# Side-chain substitutions in a minibinder against SecB

The target is the protein-export chaperone SecB from Chromobacterium: MQLSPLQLERYHFNLGYVRARADHEASHDGDTESVIGVEMSEQLSWSDVESQDGKSYAPLKLYIALENKGEKKAPYDIAVEVEGVFQISPAFMKKEGWEEVFIINGASMLYTVIREYVLSFTSRAVSGPLMLPTMNFLDYVKKIPEAKEKAKALQEAEAKDAIAGGDIAP

The starting design is an 82-residue minibinder: GKKWSTFSKEAYIYYILRYNLYILRKGSKEEKEEARKEAREKLKELAEIKEGINPEILSDSKRAIYKKLIKVREKVEKELKK

In silico complex, binder last:
């Protein structure tokens, strides 16, 4: 077995909120259906790779919440954010598309941390253990390029306006 | 002080509204009409997102994107009234 080119060196929680809902009624059919259909909110953040002592590091943050806005409600209100620092091998960074692979795998690693945190806390909570569902972060691969294109288009538009001497008026 | 790149439903709406705002201020007549349509769609999506938000469960990162969204919404709404 070979070491991954992506190593989670350390992490910490920025937010760990879990609260049993007073309005939840216990399901007669069991708890495995308690999160199916519940809307999940997520936010992923990353920063530039920094080199130190010949090694490359990058931070990644993942925020996960159960919003409980829809018709289906979970037995808990959940909001958890984990920030991790990853060591990334130089060979991995030379591969085309490495950033998307890093983001997908890094988000998956942090999600596992969040999932275990929620399970551990709720295992002794009034409404019983909550297992967050397994998530497919491949959808981020489709959305991240779109976001980058919009940000780039705005940056280019602002640069053209500055060159033409068009200062922004209120 | 780190600069963070962010991806979420809210961040995506923010970037689109920022671009629409730029076009509403600087674009051609045809570009402005397209920007108005897209901006109205995204403002509807934003209103749906904000319905039922519990501020107690927002991280600092989520609060930051919502602050940016509120500011850009106000500016876009002002431009849409013109």

The site spans a β-sheet and an adjacent helical stretch of SecB. The binder's short strand pairs with target Leu44 and Trp46, its first helix lies along the target helix, and the loop before its third helix crosses the sheet. All structures and effects described here come from computational prediction, and real binding may differ. Each mutant is built on, and compared with, the best design so far, called the current lead. Substitutions always refer to the binder.

## The sheet face and the N-terminal strand

The first mutant, Ile57Met, alters a loop residue that rests on target Tyr17 and Ala79 and hydrogen-bonds through its backbone to Tyr63. It is a far better predicted binder and becomes the current lead. Methionine keeps those contacts and adds target Glu67, Asp77 and Ile78, while binder Glu56 settles against target Tyr17. The longer, unbranched side chain probably covers surface that isoleucine cannot reach.

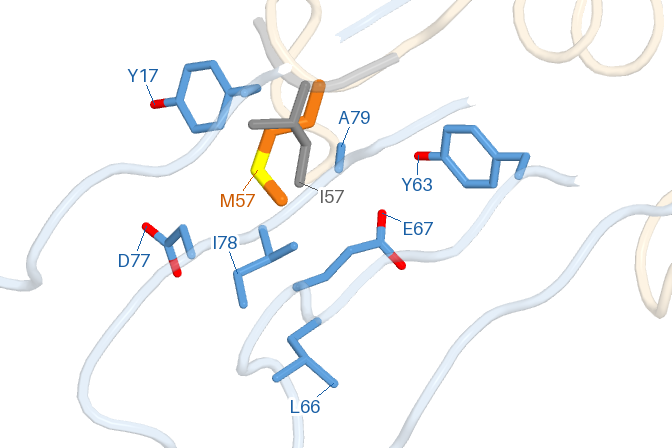
Ile57Met beside target Tyr17, Tyr63, Glu67, Asp77, Ile78 and Ala79, with the old side chain gray, the new one orange and target residues blue. Only one of the repeated predictions is pictured each time, with dashes for its possible hydrogen bonds; a bond that most other predictions lack is treated as absent in the text.

In Lys2Arg/Ser5His/Ile65Met, the original lysine touches target Ser47, the serine pairs with Trp46, and the isoleucine in the third helix grazes Gln43. Predicted binding is essentially unchanged. Arg2 forms a salt bridge with target Glu50, and both Arg2 and His5 hydrogen-bond to target Asp48. These bonds may yield little because they compete with water.

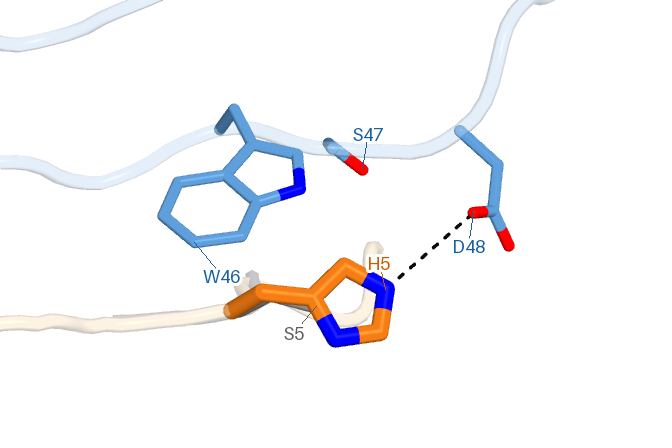
Ser5His with target Trp46, Ser47 and Asp48.

Ile49Val shortens a second-helix residue whose backbone bonds to target Lys69. The mutant is neither a better nor a poorer predicted binder. Valine keeps the bond, which needs no particular side chain.

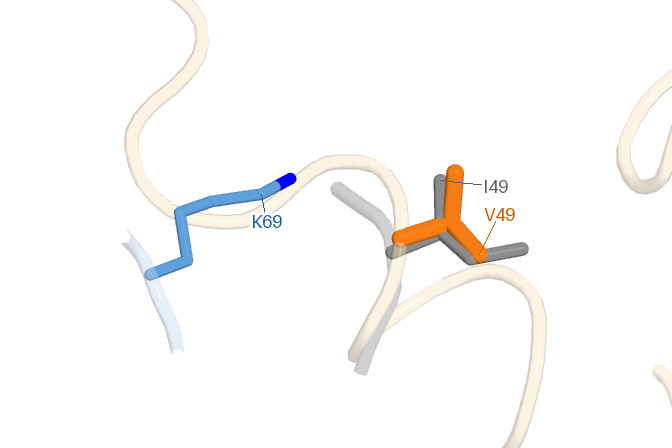
Ile49Val near target Lys69.

Ser5His/Phe7Tyr/Lys62Met combines two strand substitutions with one in the third helix. Ser5 pairs with target Trp46, and Lys62 lies against Gln43 and Tyr63. Phe7 pairs with target Leu44 and sits among Trp46, Tyr140, Lys143, Ile144 and Ala147. The prediction stays level with the current lead. His5 again reaches target Asp48, Met62 keeps the lysine's partners, and Tyr7 packs only against Tyr140 and Lys143. Both backbone pairings survive, which may explain the tolerance.

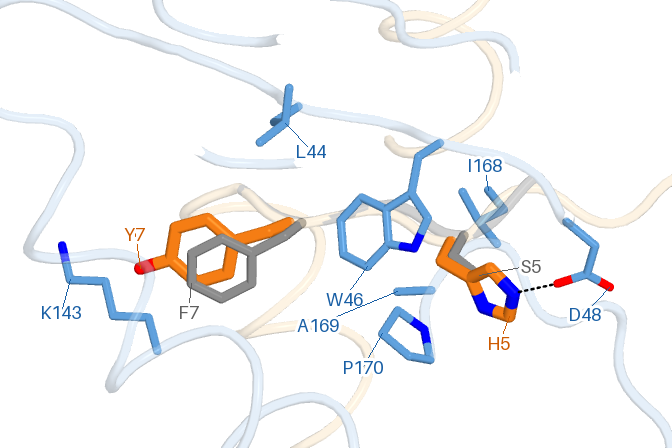
Phe7Tyr and Ser5His with target Leu44, Trp46, Asp48 and Lys143.

Tyr19Asn/Met57Leu/Leu58Phe replaces a first-helix tyrosine resting on target Ala153, the methionine spread across the sheet, and a loop leucine that skims Leu15 and Tyr63. The result is a poorer predicted binder. Leu57 falls back to the contacts isoleucine made, Asn19 hardly meets the target, and Phe58 remains peripheral. The shorter reach at 57 is a plausible cause, though lost packing at 19 could contribute.

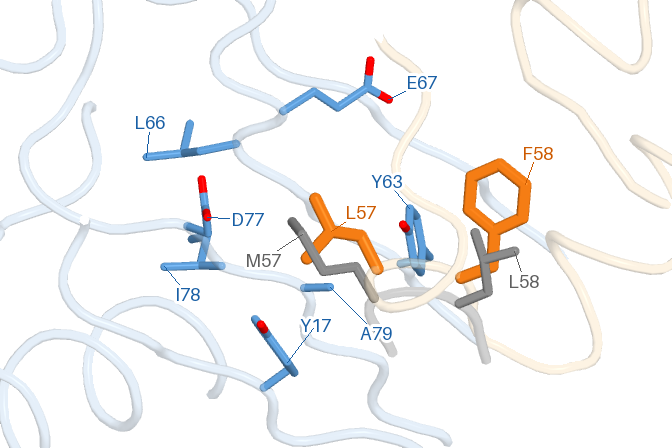
Met57Leu and Leu58Phe with target Tyr17, Tyr63, Glu67, Asp77, Ile78 and Ala79.

## The junction of strand and helices

In Lys2Ala/Phe7Tyr/Tyr12Ile, Lys2 starts against target Ser47 and Phe7 in the pocket between Trp46 and the target helix. Tyr12, in the first helix, touches target Ala147 and hydrogen-bonds to Glu146. Little changes in predicted binding. Ala2 and Ile12 make no lasting contact, while Tyr7 retains most of the pocket, suggesting that Lys2 and Tyr12 contribute little.

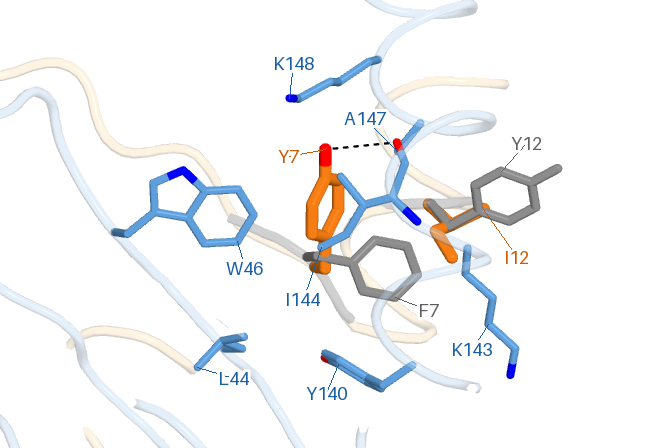
Phe7Tyr and Tyr12Ile with target Trp46, Tyr140, Ile144 and Ala147.

Lys62Met alone removes the charge from a side chain lying on target Gln43 and Tyr63. This mutant is predicted to bind about as well as the current lead. Methionine keeps both partners, although binder Phe7 and Ile16 lose some contact with the target helix. The lysine's hydrocarbon stem, which methionine mimics, seems sufficient here.

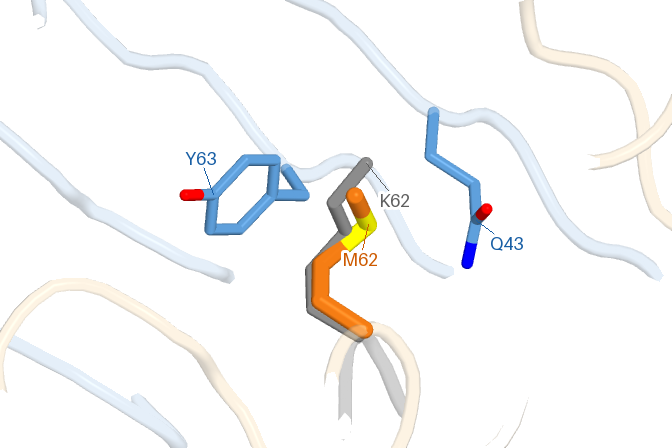
Lys62Met against target Gln43 and Tyr63.

The next mutant is Trp4Met/Tyr22Glu/Asn54Tyr. Trp4, just before the strand, spans target Ser45, Trp46, Ser47, Pro59, Lys61 and Glu83. Tyr22 in the first helix touches target Ala157, and the loop residue Asn54 brushes Tyr17. A poorer predicted binder emerges. Met4 loses target Pro59, Lys61 and Glu83, and Glu22 and Tyr54 make only glancing contacts. Losing the broad indole ring probably hurts, but so might placing a glutamate near target Asp161.

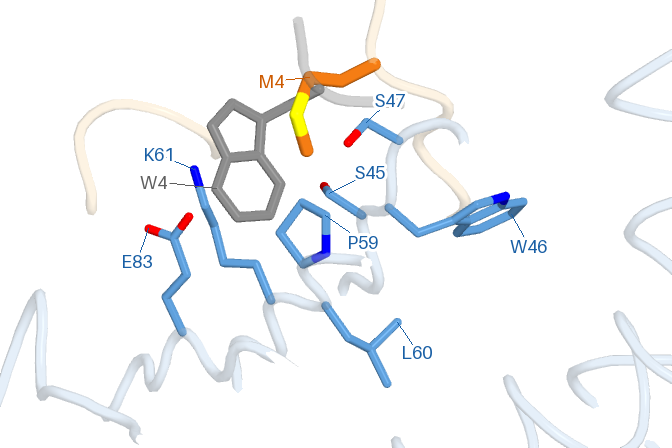
Trp4Met with target Ser45, Trp46, Ser47, Pro59, Lys61 and Glu83.

Phe7Leu/Glu56Lys/Met57Asn changes the pocket phenylalanine and the two loop residues that meet target Tyr17. It is a much poorer predicted binder. Leu7 keeps most of the pocket but loses target Ala147, Lys56 sits near the like-charged target Arg19, and Asn57 gives up Glu67, Asp77 and Ile78. Repulsion and a short polar group on a partly nonpolar patch may act together.

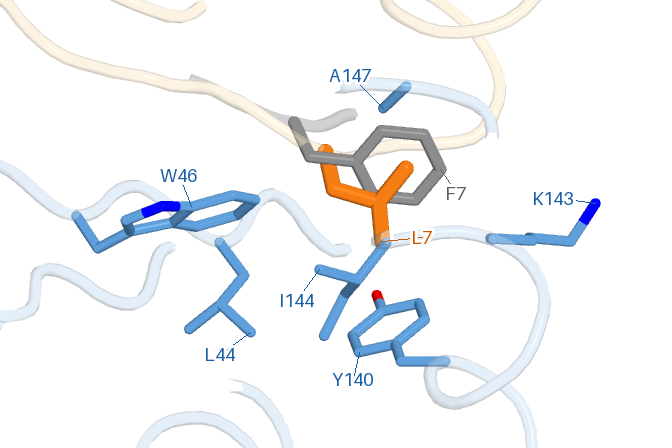
Phe7Leu among target Trp46, Tyr140, Lys143, Ile144 and Ala147.

In Thr6Asn/Ser8Pro/Ile49Asp, the original threonine hydrogen-bonds to target Ser45, the serine to Gln43, and the isoleucine's backbone to Lys69. This is a far poorer predicted binder, for which no reliable bound arrangement is found. New contacts therefore cannot be assessed. Proline could distort the end of the strand, asparagine favors strands less than threonine does, and aspartate could destabilize the second helix.

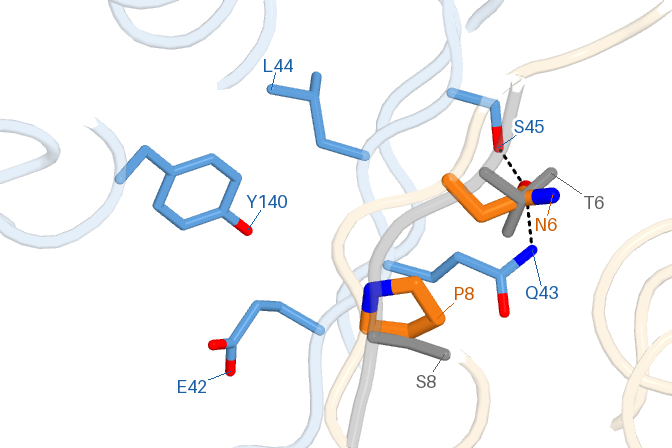
Thr6Asn and Ser8Pro beside target Gln43, Leu44 and Ser45.

Ile65Val trims a residue that only just reaches target Gln43. Predicted binding holds steady. Valine is equally remote, as methionine was, so the position appears marginal to the interface.

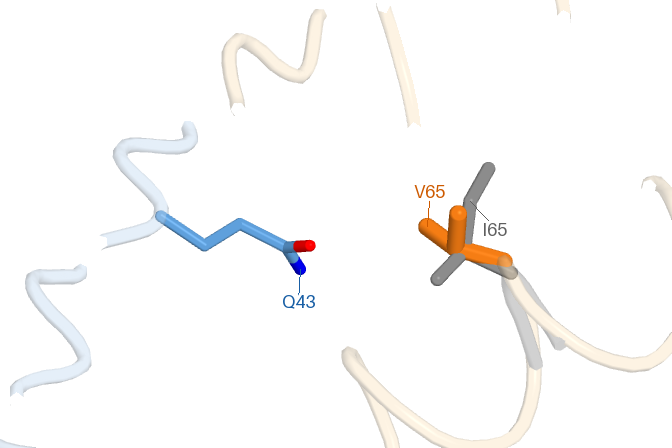
Ile65Val near target Gln43.

## The target helix and its surroundings

Tyr12Phe removes the hydroxyl from a residue that hydrogen-bonds to target Glu146 and packs against it and Ala147. The two designs are comparable predicted binders. The ring stays on both residues without the bond, which is evidently dispensable in the model.

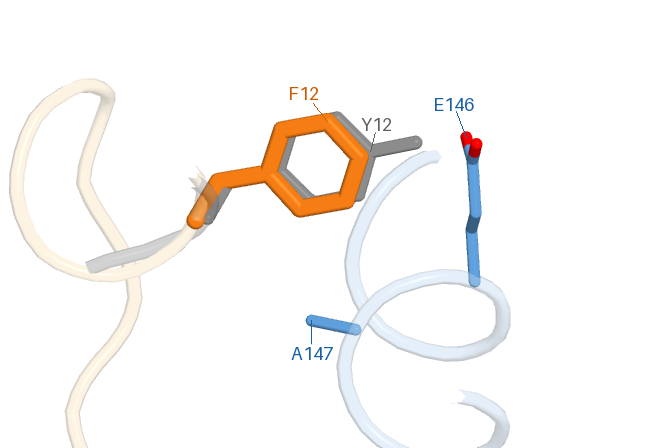
Tyr12Phe against target Glu146 and Ala147.

Phe7Met replaces the ring held between target Trp46 and the helical residues Tyr140, Lys143, Ile144 and Ala147. No clear difference in predicted binding follows. Methionine keeps the strand pairing and all the packing partners except target Ala147, so a bulky nonpolar side chain seems adequate without aromaticity.

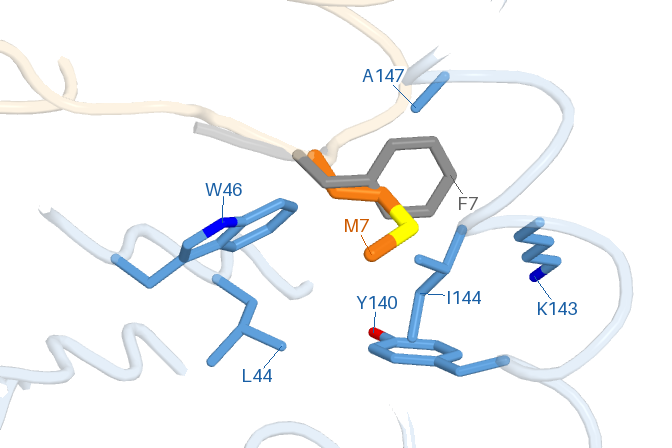
Phe7Met among target Trp46, Tyr140, Lys143, Ile144 and Ala147.

Tyr22Arg/Ile49Met/Met57Phe alters the residues at target Ala157, at Lys69 and on the sheet patch around Tyr17, respectively. Together they give a poorer predicted binder. Arg22 trades its packing for a salt bridge with target Asp161, and Met49 keeps the backbone bond. Phe57 misses target Ile78, and binder Tyr12 leaves Glu146. A rigid ring may fit at 57 less well than methionine, but the substitutions cannot be separated.

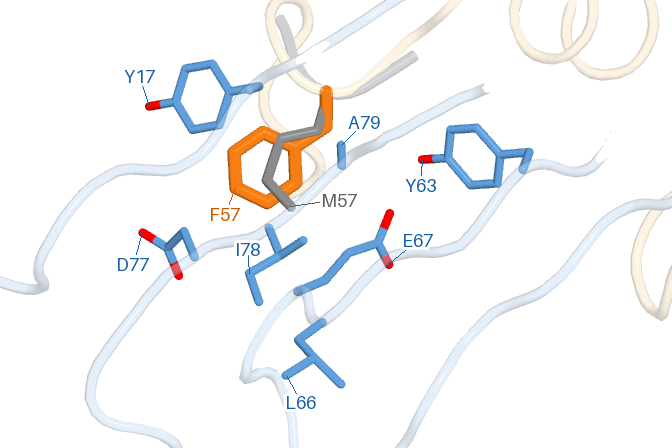
Met57Phe with target Tyr17, Tyr63, Glu67, Asp77, Ile78 and Ala79.

In Lys2Arg/Phe7Tyr/Tyr15Asp, Lys2 begins against target Ser47, Phe7 in its pocket, and Tyr15 of the first helix in faint contact with Lys150 and Ala151. The mutant is a better predicted binder and becomes the current lead. Arg2 again bridges to target Glu50, and Tyr7 occupies the pocket. Asp15 touches target Ala151 and forms a salt bridge with Lys148, which also bonds to the backbone of binder Thr6. This network may secure the target helix against the binder. Arg2 and Tyr7 appeared earlier in neutral mutants, but Asp15 is never tested alone, so the gain belongs to the combination.

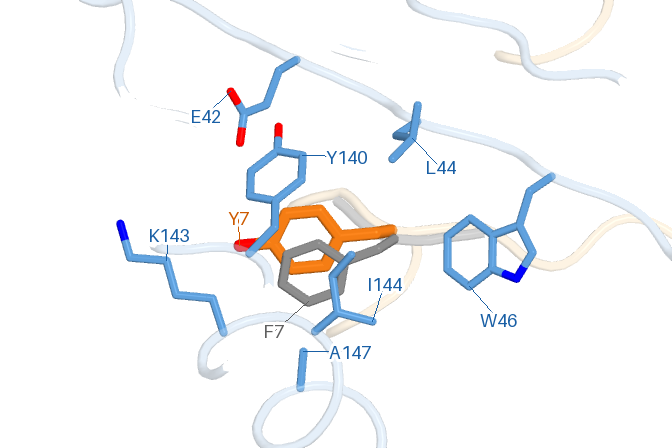
Phe7Tyr with target Leu44, Trp46, Tyr140, Ile144 and Ala147.

## The interface as a whole

The best design carries Lys2Arg/Phe7Tyr/Tyr15Asp/Ile57Met and is a far better predicted binder than the start, with a confidently modelled interface.

Its sequence is: GRKWSTYSKEAYIYDILRYNLYILRKGSKEEKEEARKEAREKLKELAEIKEGINPEMLSDSKRAIYKKLIKVREKVEKELKK

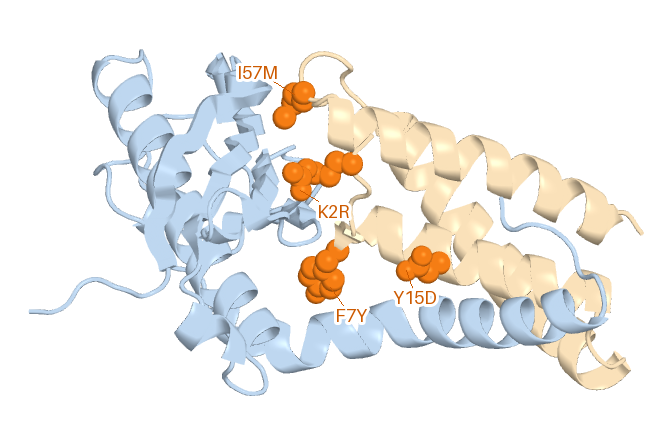
The final complex, with SecB pale blue, the binder pale orange and side chains that differ from the start as orange spheres.

The predictions favor, most clearly, a long, flexible, nonpolar side chain at binder position 57, with methionine reaching from target Tyr17 to Ile78. They also favor an intact strand at binder residues 5 to 7, paired with target Leu44 and Trp46, and a bulky residue at 7, where phenylalanine, tyrosine and methionine all serve. With less certainty, they support tryptophan at 4, tyrosines at 19 and 22 along the target helix, and aspartate at 15 facing target Lys148, together with Arg2 and Tyr7. Binder positions 12, 62 and 65 tolerate the substitutions tried, as does 49 for valine.

The changes to avoid, on evidence mostly from combined substitutions, are shorter, polar or rigid side chains at 57, a positive charge at 56 near target Arg19, and the loss of the rings at 4, 19 or 22. The same caution applies to disturbing Thr6 and Ser8 or placing aspartate at 49.